# A minibinder at the strand edge of a DUF2914 domain

The target was a bacterial DUF2914 domain-containing protein, possibly represented here by a single domain. Its site consisted mostly of β-strands, offering a backbone edge flanked by aromatic and aliphatic side chains.

Target sequence: MCEGIKDHRPRDEAIVFSIRLGSIYCFTDFEPVPDKTNIYHRWFIRDKLRTERKLPVKPARWSTFSKIRLLKGDKGPWRVEITDQQGIIFQTLRFSVTD

Starting binder, 83 residues: MKARVFLGPVYLGKNGRVRFMTSDEELEKIDFSKVELLDVEVDGRRMSVIVDEEEIEALGLSREEVKSQEFLRRVAREALAEV

This is the structural model for those sequences.
């Protein structure tokens, strides 16, 4: 049963990961990729950029990923921004890290 | 350009078993046209699961069975216990 899906975007559902996982991966599968370019995964914890990964993508379809290692003290709200080379955001994903 | 985005611990079936992905090299080899990307919730935790089409067939499961919440919860619990 989907609680909280009364608003406009079901993508606002709470995503929660255990800090015991050690790492969280973000996979992005792009289609179509018209020309060789780069995209970025920008990982934020508590609204502060933790790391940015520049990831090349090539025609006609390309899958790529990055991961974040979860350190002591990394509980709390996170987000990943997926951007093009100019910094324009394709998507933002929010999640929380707890015990 | 359009993206499918998938967050979480990674799970991949291999050699008739279902395990967390442990190798970045294996992840780079995934053909996403041949996998199912599934969201699973276990005990209030959301996780994302990648299931290889070849492993689905090796397990004797249909795509519908792999999407069943009972199967996915068992897999997710098993993977969490290995941590």
């Amino acid at each position: 049963m989907c609680e909280g899906i009364k608003d406009h975007r079901p993508r606002d559902e709470a995503i929660v990961f255990s800090i015991r996982l050690g790492s969280i991966y973000c996979f992005t599968d792009f289609e179509p990729v018209p020309d060789k370019t780069n995209i970025y995964h920008r990982w934020f914890i508590r609204d502060k950029l933790r790391t940015e990964r520049k990831l090349p993508v090539k025609p006609a379809r390309w899958s790529t990923f990055s991961k974040i290692r979860l350190l002591k003290g990394d509980k709390g709200p996170w987000r990943v921004e997926i951007t093009d080379q100019q910094g324009i955001i394709f998507q933002t994903l929010r999640f929380s890290v707890t015990d | 350009m359009k993206a499918r985005v998938f967050l979480g611990p990674v799970y991949l079936g291999k050699n008739g078993r279902v395990r967390f992905m442990t190798s970045d090299e294996e992840l780079e080899k995934i053909d996403f046209s041949k996998v199912e990307l599934l969201d699973v919730e276990v005990d209030g935790r959301r996780m994302s699961v990648i299931v290889d089409e070849e492993e689905i067939e090796a397990l004797g499961l249909s795509r519908e069975e792999v999407k069943s919440q009972e199967f996915l919860r068992r897999v997710a619990r098993e993977a969490l216990a290995e941590v």

All structures and effects on binding came from computed models of the complex, not from measurement.

The binder's first strand paired with the target through backbone hydrogen bonds, from binder residues 2, 4, 6 and 8 to target Glu31, Asp29, Phe27 and Tyr25, respectively. Each design was made from, and compared with, the best binder so far, called the template.

## The paired strand and its surroundings

According to the structural model, changing lysine 2 to arginine left binding essentially unaffected. Binder Lys2 had bonded to target Glu31 through its backbone, which arginine could also do, but this design gave no reliable pose to inspect.

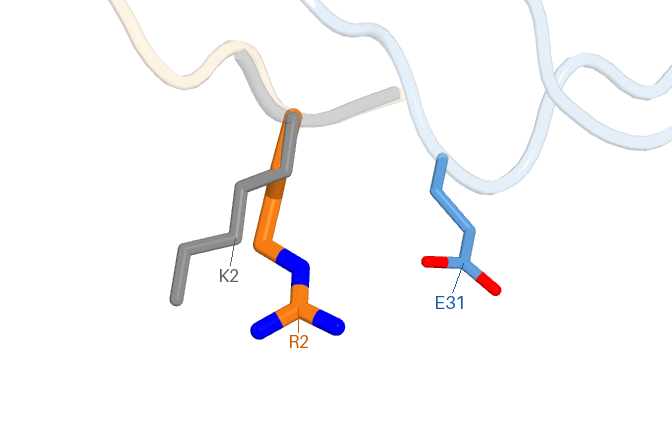
Lysine 2 to arginine beside target Glu31, with the old side chain gray, the new one orange and target residues blue. Here and below, any dashes link polar atoms that lie close in one sampled model; only those that persist from model to model count as bonds in the text.

Valine 5 to alanine was tried with valine 10 to alanine; binding held steady, per the model. Binder Ala5 kept target Leu93 but lost Thr28, Ile82 and Gln91, while position 10 let go of target Tyr25 and Phe27. Binder Ala3 gained contact with target Phe90, perhaps compensating in part.

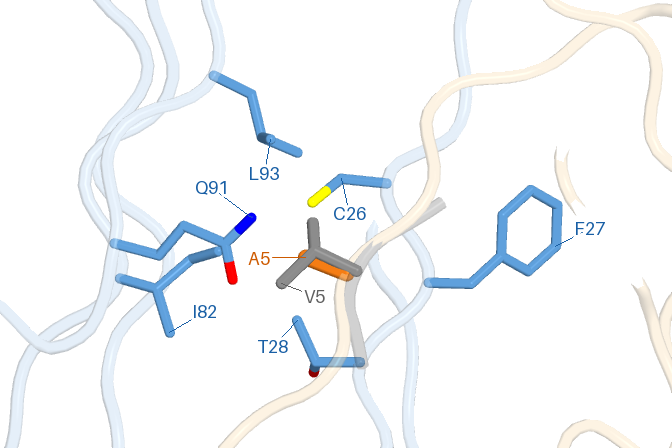
Valine 5 to alanine among target Thr28, Ile82, Gln91 and Leu93.

For predicted binding, phenylalanine 20 to lysine with glutamate 41 to glutamine was beneficial, and this design became the template. Binder Lys20 donated a hydrogen bond to the backbone of target Leu21, where phenylalanine had made no lasting contact. Position 41 engaged the target in neither form, and binder Ile50 lost contact with target Phe27. Neither change could be credited alone.

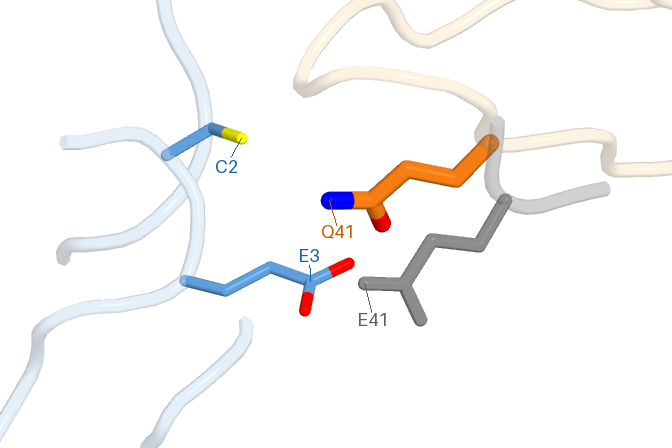
Glutamate 41 to glutamine near target Cys2 and Glu3, with the old binder laid onto the new pose.

The thing to know about arginine 4 to alanine was that it left the predicted interaction much as it was. The backbone bond to target Asp29 survived, while the salt bridge to it disappeared. Removing a positive charge from beside target Arg61 may have balanced that loss.

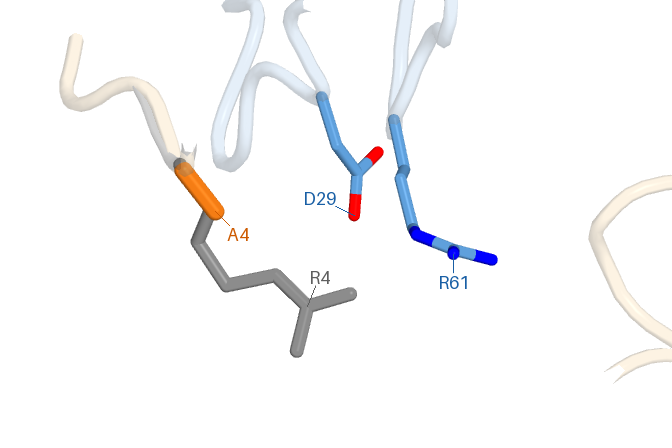
Arginine 4 to alanine with target Asp29 and Arg61.

In the structural model, methionine 1 to tyrosine with glycine 44 to methionine decreased binding. Binder Tyr1 still lay against target Phe30 and Phe90 but exchanged Val33 for Pro34 and Thr37. Binder position 44 only grazed target Val16 in either form. A poorer fit of the ring or the loss of a flexible loop glycine could have been responsible.

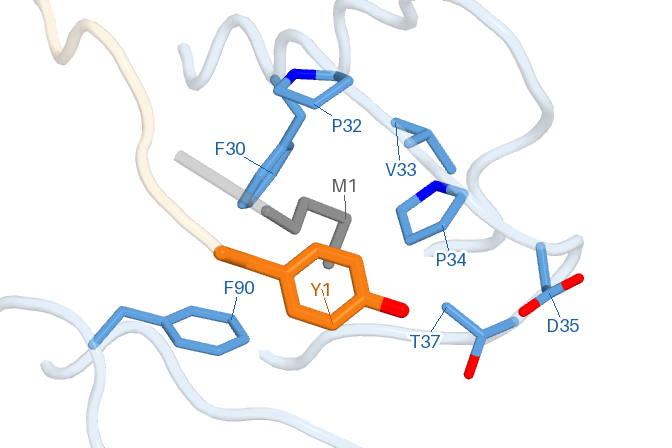
Methionine 1 to tyrosine among target Phe30, Val33, Pro34, Thr37 and Phe90.

## The face of the binder's sheet

Serine 48 to valine was tried; modelled binding rose sharply, and the design became the template. Binder Ser48, in the fifth strand, had made no consistent contact, whereas valine rested against target Phe27. Its branched, nonpolar side chain probably suited both the strand and the neighbouring aromatic ring.

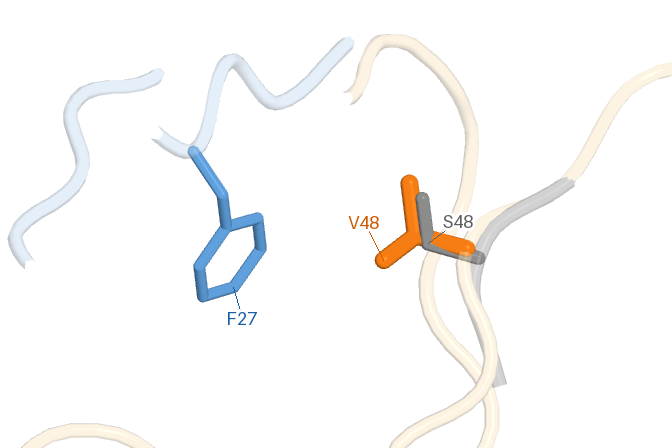
Serine 48 to valine beside target Phe27.

For computed binding, valine 35 to threonine with aspartate 39 to alanine was detrimental. Neither original residue, both in the binder's fourth strand, had a regular target partner, and afterwards Thr35 merely brushed target Arg61. The contacts did not explain the decline.

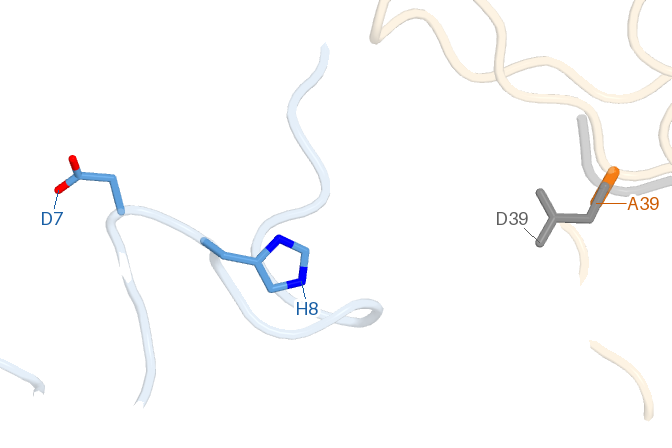
Aspartate 39 to alanine near target Asp7 and His8.

The main point about valine 42 to leucine with arginine 46 to leucine was that the pair weakened the predicted interaction. Binder position 46 lay against target Ile15 and Phe17 before and after, and position 42 stayed off the interface, so the cause remained unclear.

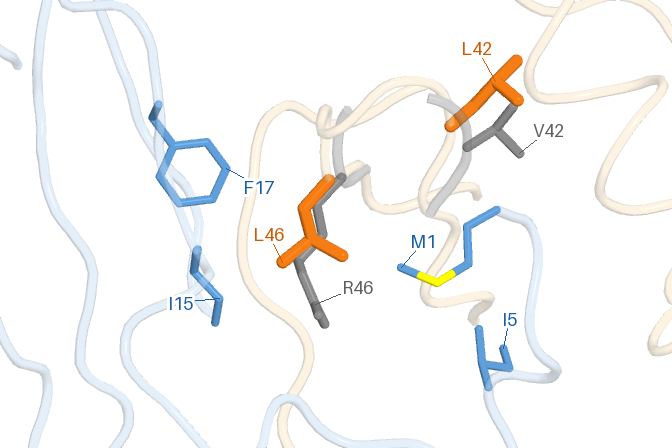
Arginine 46 to leucine and valine 42 to leucine with target Met1, Ile5, Ile15 and Phe17.

According to the model, valine 10 to alanine with leucine 37 to arginine greatly decreased binding. In the template, binder Val10 touched target Tyr25 and Phe27, and binder Leu37 also met that phenylalanine. No dependable pose emerged, but trimming one nonpolar neighbour of the ring and charging another plausibly disrupted the cluster.

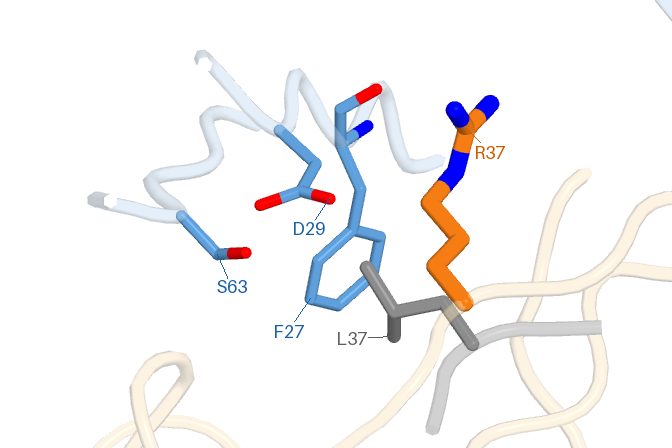
Leucine 37 to arginine, laid onto the earlier pose, with target Phe27, Asp29 and Ser63.

## The polar margins

Lysine 2 to arginine was tried again, now with glycine 13 to valine; binding rose, per the model, and both changes entered the template. Binder Arg2 retained the backbone bond to target Glu31, and position 13 had no persistent target contact in either form. Arginine's earlier neutrality suggested that valine might have steadied the binder's second strand, but the templates differed and valine was never tested alone.

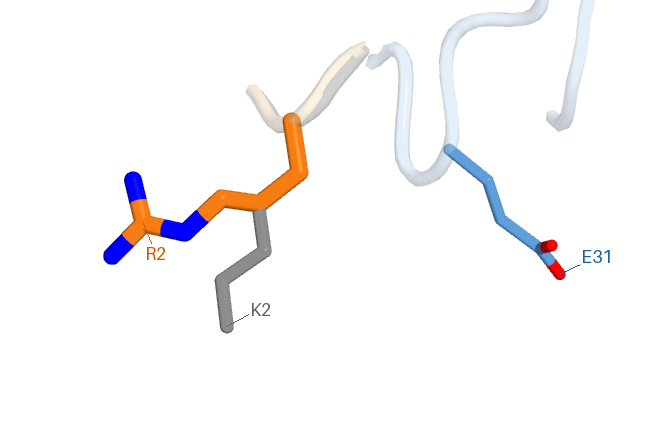
Lysine 2 to arginine beside target Glu31.

For predicted binding, aspartate 24 to glutamine was neutral. Asp24, in the binder's first helix, had formed a hydrogen bond with target Tyr25 and a salt bridge with target Lys67. Glutamine gave up both and leaned on target Phe65, suggesting that those polar links were replaceable.

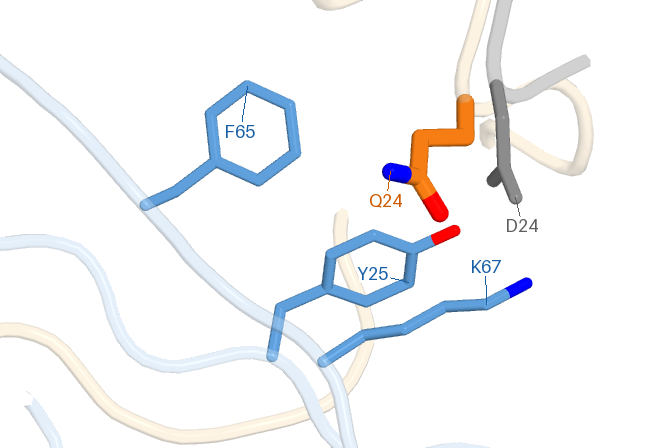
Aspartate 24 to glutamine among target Tyr25, Phe65 and Lys67.

## Side chains of the paired strand

The thing to know about phenylalanine 6 to methionine with leucine 7 to phenylalanine was that it weakened the modelled interaction. Binder Met6 preserved both backbone pairing and packing with target Phe27. Binder Leu7 had occupied a pocket of target Ile15, Phe17, Ile24, Cys26, Trp43, Leu93 and Phe95; phenylalanine missed Ile15, Ile24 and Trp43. A flat ring may have fitted less well than a branched chain, although the two changes were not separated.

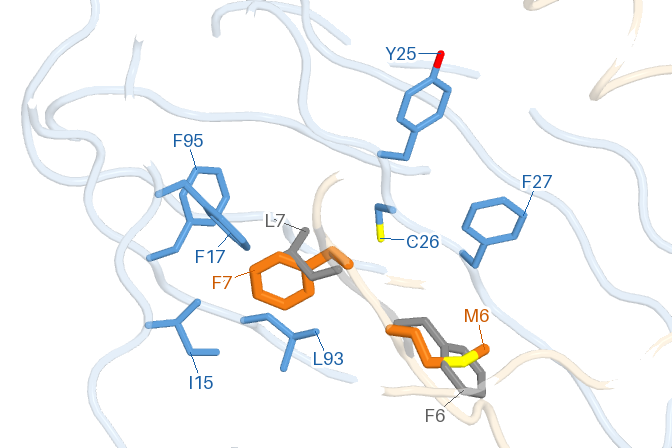
Leucine 7 to phenylalanine and phenylalanine 6 to methionine with target Ile15, Phe17, Phe27, Leu93 and Phe95.

By the model's account, valine 5 to alanine with leucine 37 to arginine decreased binding severely. Binder Ala5 kept only target Leu93. The pose shifted, and binder Arg37 left target Phe27 for Val16, Phe17 and a salt bridge with Glu3. Despite some new contacts elsewhere, binder Phe6 lost its backbone bond to target Phe27, and binder Leu7 lost target Phe17 and Ile24. Both designs containing Arg37 thus fared badly, consistent with charge being unwelcome beside the ring.

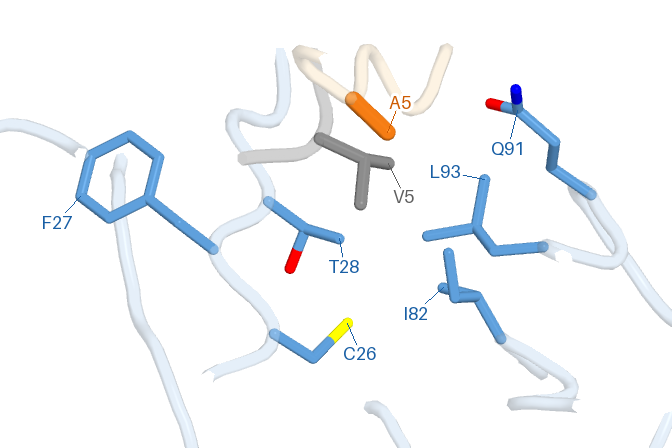
Valine 5 to alanine with target Phe27, Thr28, Gln91 and Leu93.

Valine 5 to alanine was tried with valine 10 to serine; predicted binding dropped steeply. Binder Ala5 again lost target Thr28 and Gln91, while binder Ser10 remained against target Tyr25 and Phe27. Binder Asp24 lost its hydrogen bond to that tyrosine, though contacts appeared with target Trp62, Ser63 and Phe90. Since the double alanine design had been tolerated, a hydroxyl against two aromatic rings was a plausible liability, but that comparison involved an earlier template.

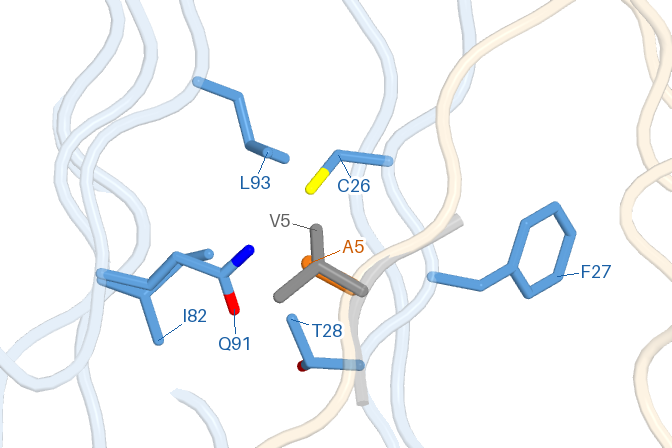
Valine 5 to alanine near target Thr28, Ile82, Gln91 and Leu93.

For modelled binding, leucine 7 to glutamine with valine 35 to glutamate was strongly detrimental. Binder Gln7 reached only Phe17 and Leu93 of the target pocket, and position 35 had no stable target contact before or after. A polar amide in a hydrophobic recess was the likelier cause, though the glutamate could have contributed.

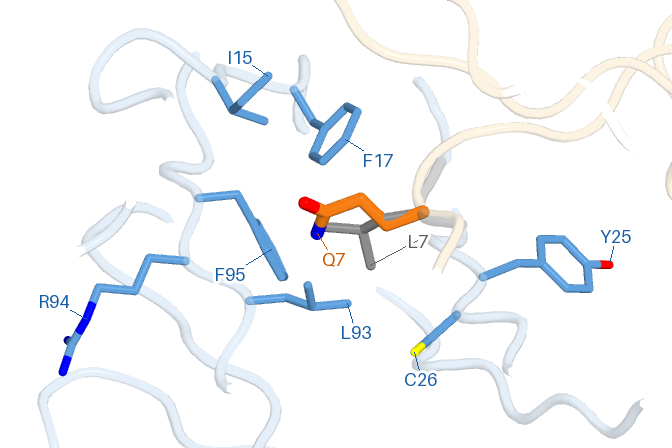
Leucine 7 to glutamine among target Ile15, Phe17, Cys26, Leu93 and Phe95.

## The flanks of the site

The point to note about lysine 20 to leucine was that it left the predicted interaction about the same. In this template binder Lys20 only skimmed target Leu21, and leucine found no regular partner. The hydrogen bond seen earlier therefore seemed inessential.

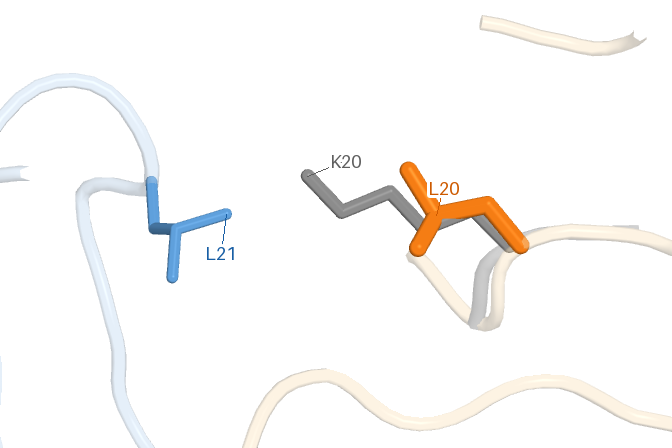
Lysine 20 to leucine near target Leu21.

According to the structural model, glutamate 28 to proline with phenylalanine 32 to tryptophan left binding largely unaffected. Binder Pro28 settled against target Phe65, which glutamate had only grazed, and binder Trp32 met target Phe27 and Ser63 as phenylalanine had. Binder Met21 and Asp24 gained packing against target Tyr25, while the aspartate lost packing against target Lys67. These adjustments brought no evident net benefit, and the template stood.

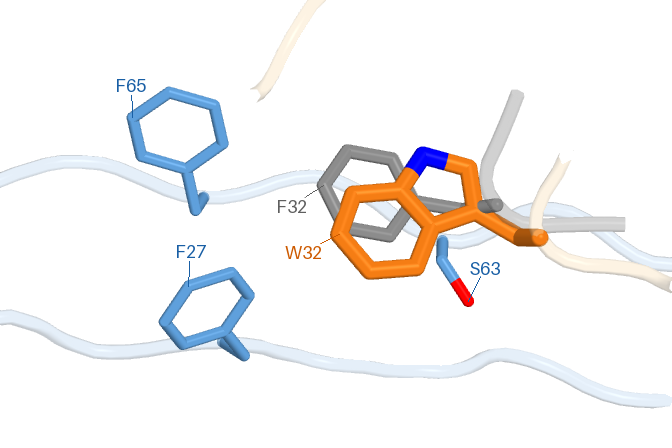
Phenylalanine 32 to tryptophan with target Phe27, Ser63 and Phe65.

## The interface as a whole

The best design of the series carried lysine 2 to arginine, glycine 13 to valine, phenylalanine 20 to lysine, glutamate 41 to glutamine and serine 48 to valine. It ranked far above the start in predicted binding, and its interface was modelled with confidence.

Final binder: MRARVFLGPVYLVKNGRVRKMTSDEELEKIDFSKVELLDVQVDGRRMVVIVDEEEIEALGLSREEVKSQEFLRRVAREALAEV

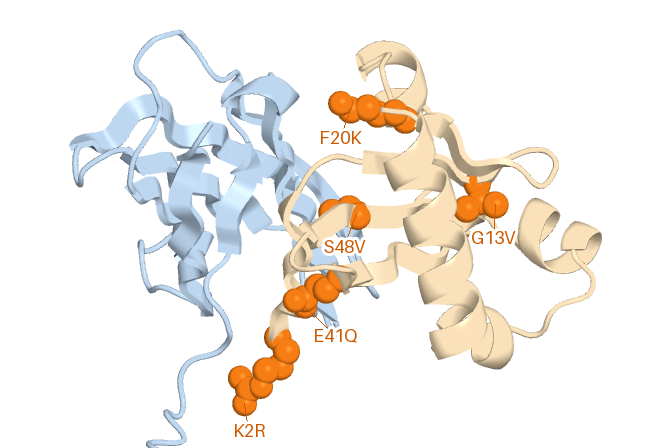
The whole final complex, with the target pale blue, the binder pale orange and side chains that differ from the start as orange spheres.

The predictions favored a binder strand paired along target Tyr25 to Glu31, with leucine at binder position 7 filling the adjacent hydrophobic pocket. They also favored nonpolar cover for target Phe27, supplied by binder Phe6, Val10, Leu27, Phe32, Leu37 and Val48, the last being the only gain traced to a single change. Binder positions 2, 4, 20 and 24 tolerated the substitutes tried, and position 32 accepted a larger aromatic ring. The choices to avoid, all inferred from paired changes, were a polar or aromatic residue at binder position 7, a hydroxyl at 10 and a positive charge at 37.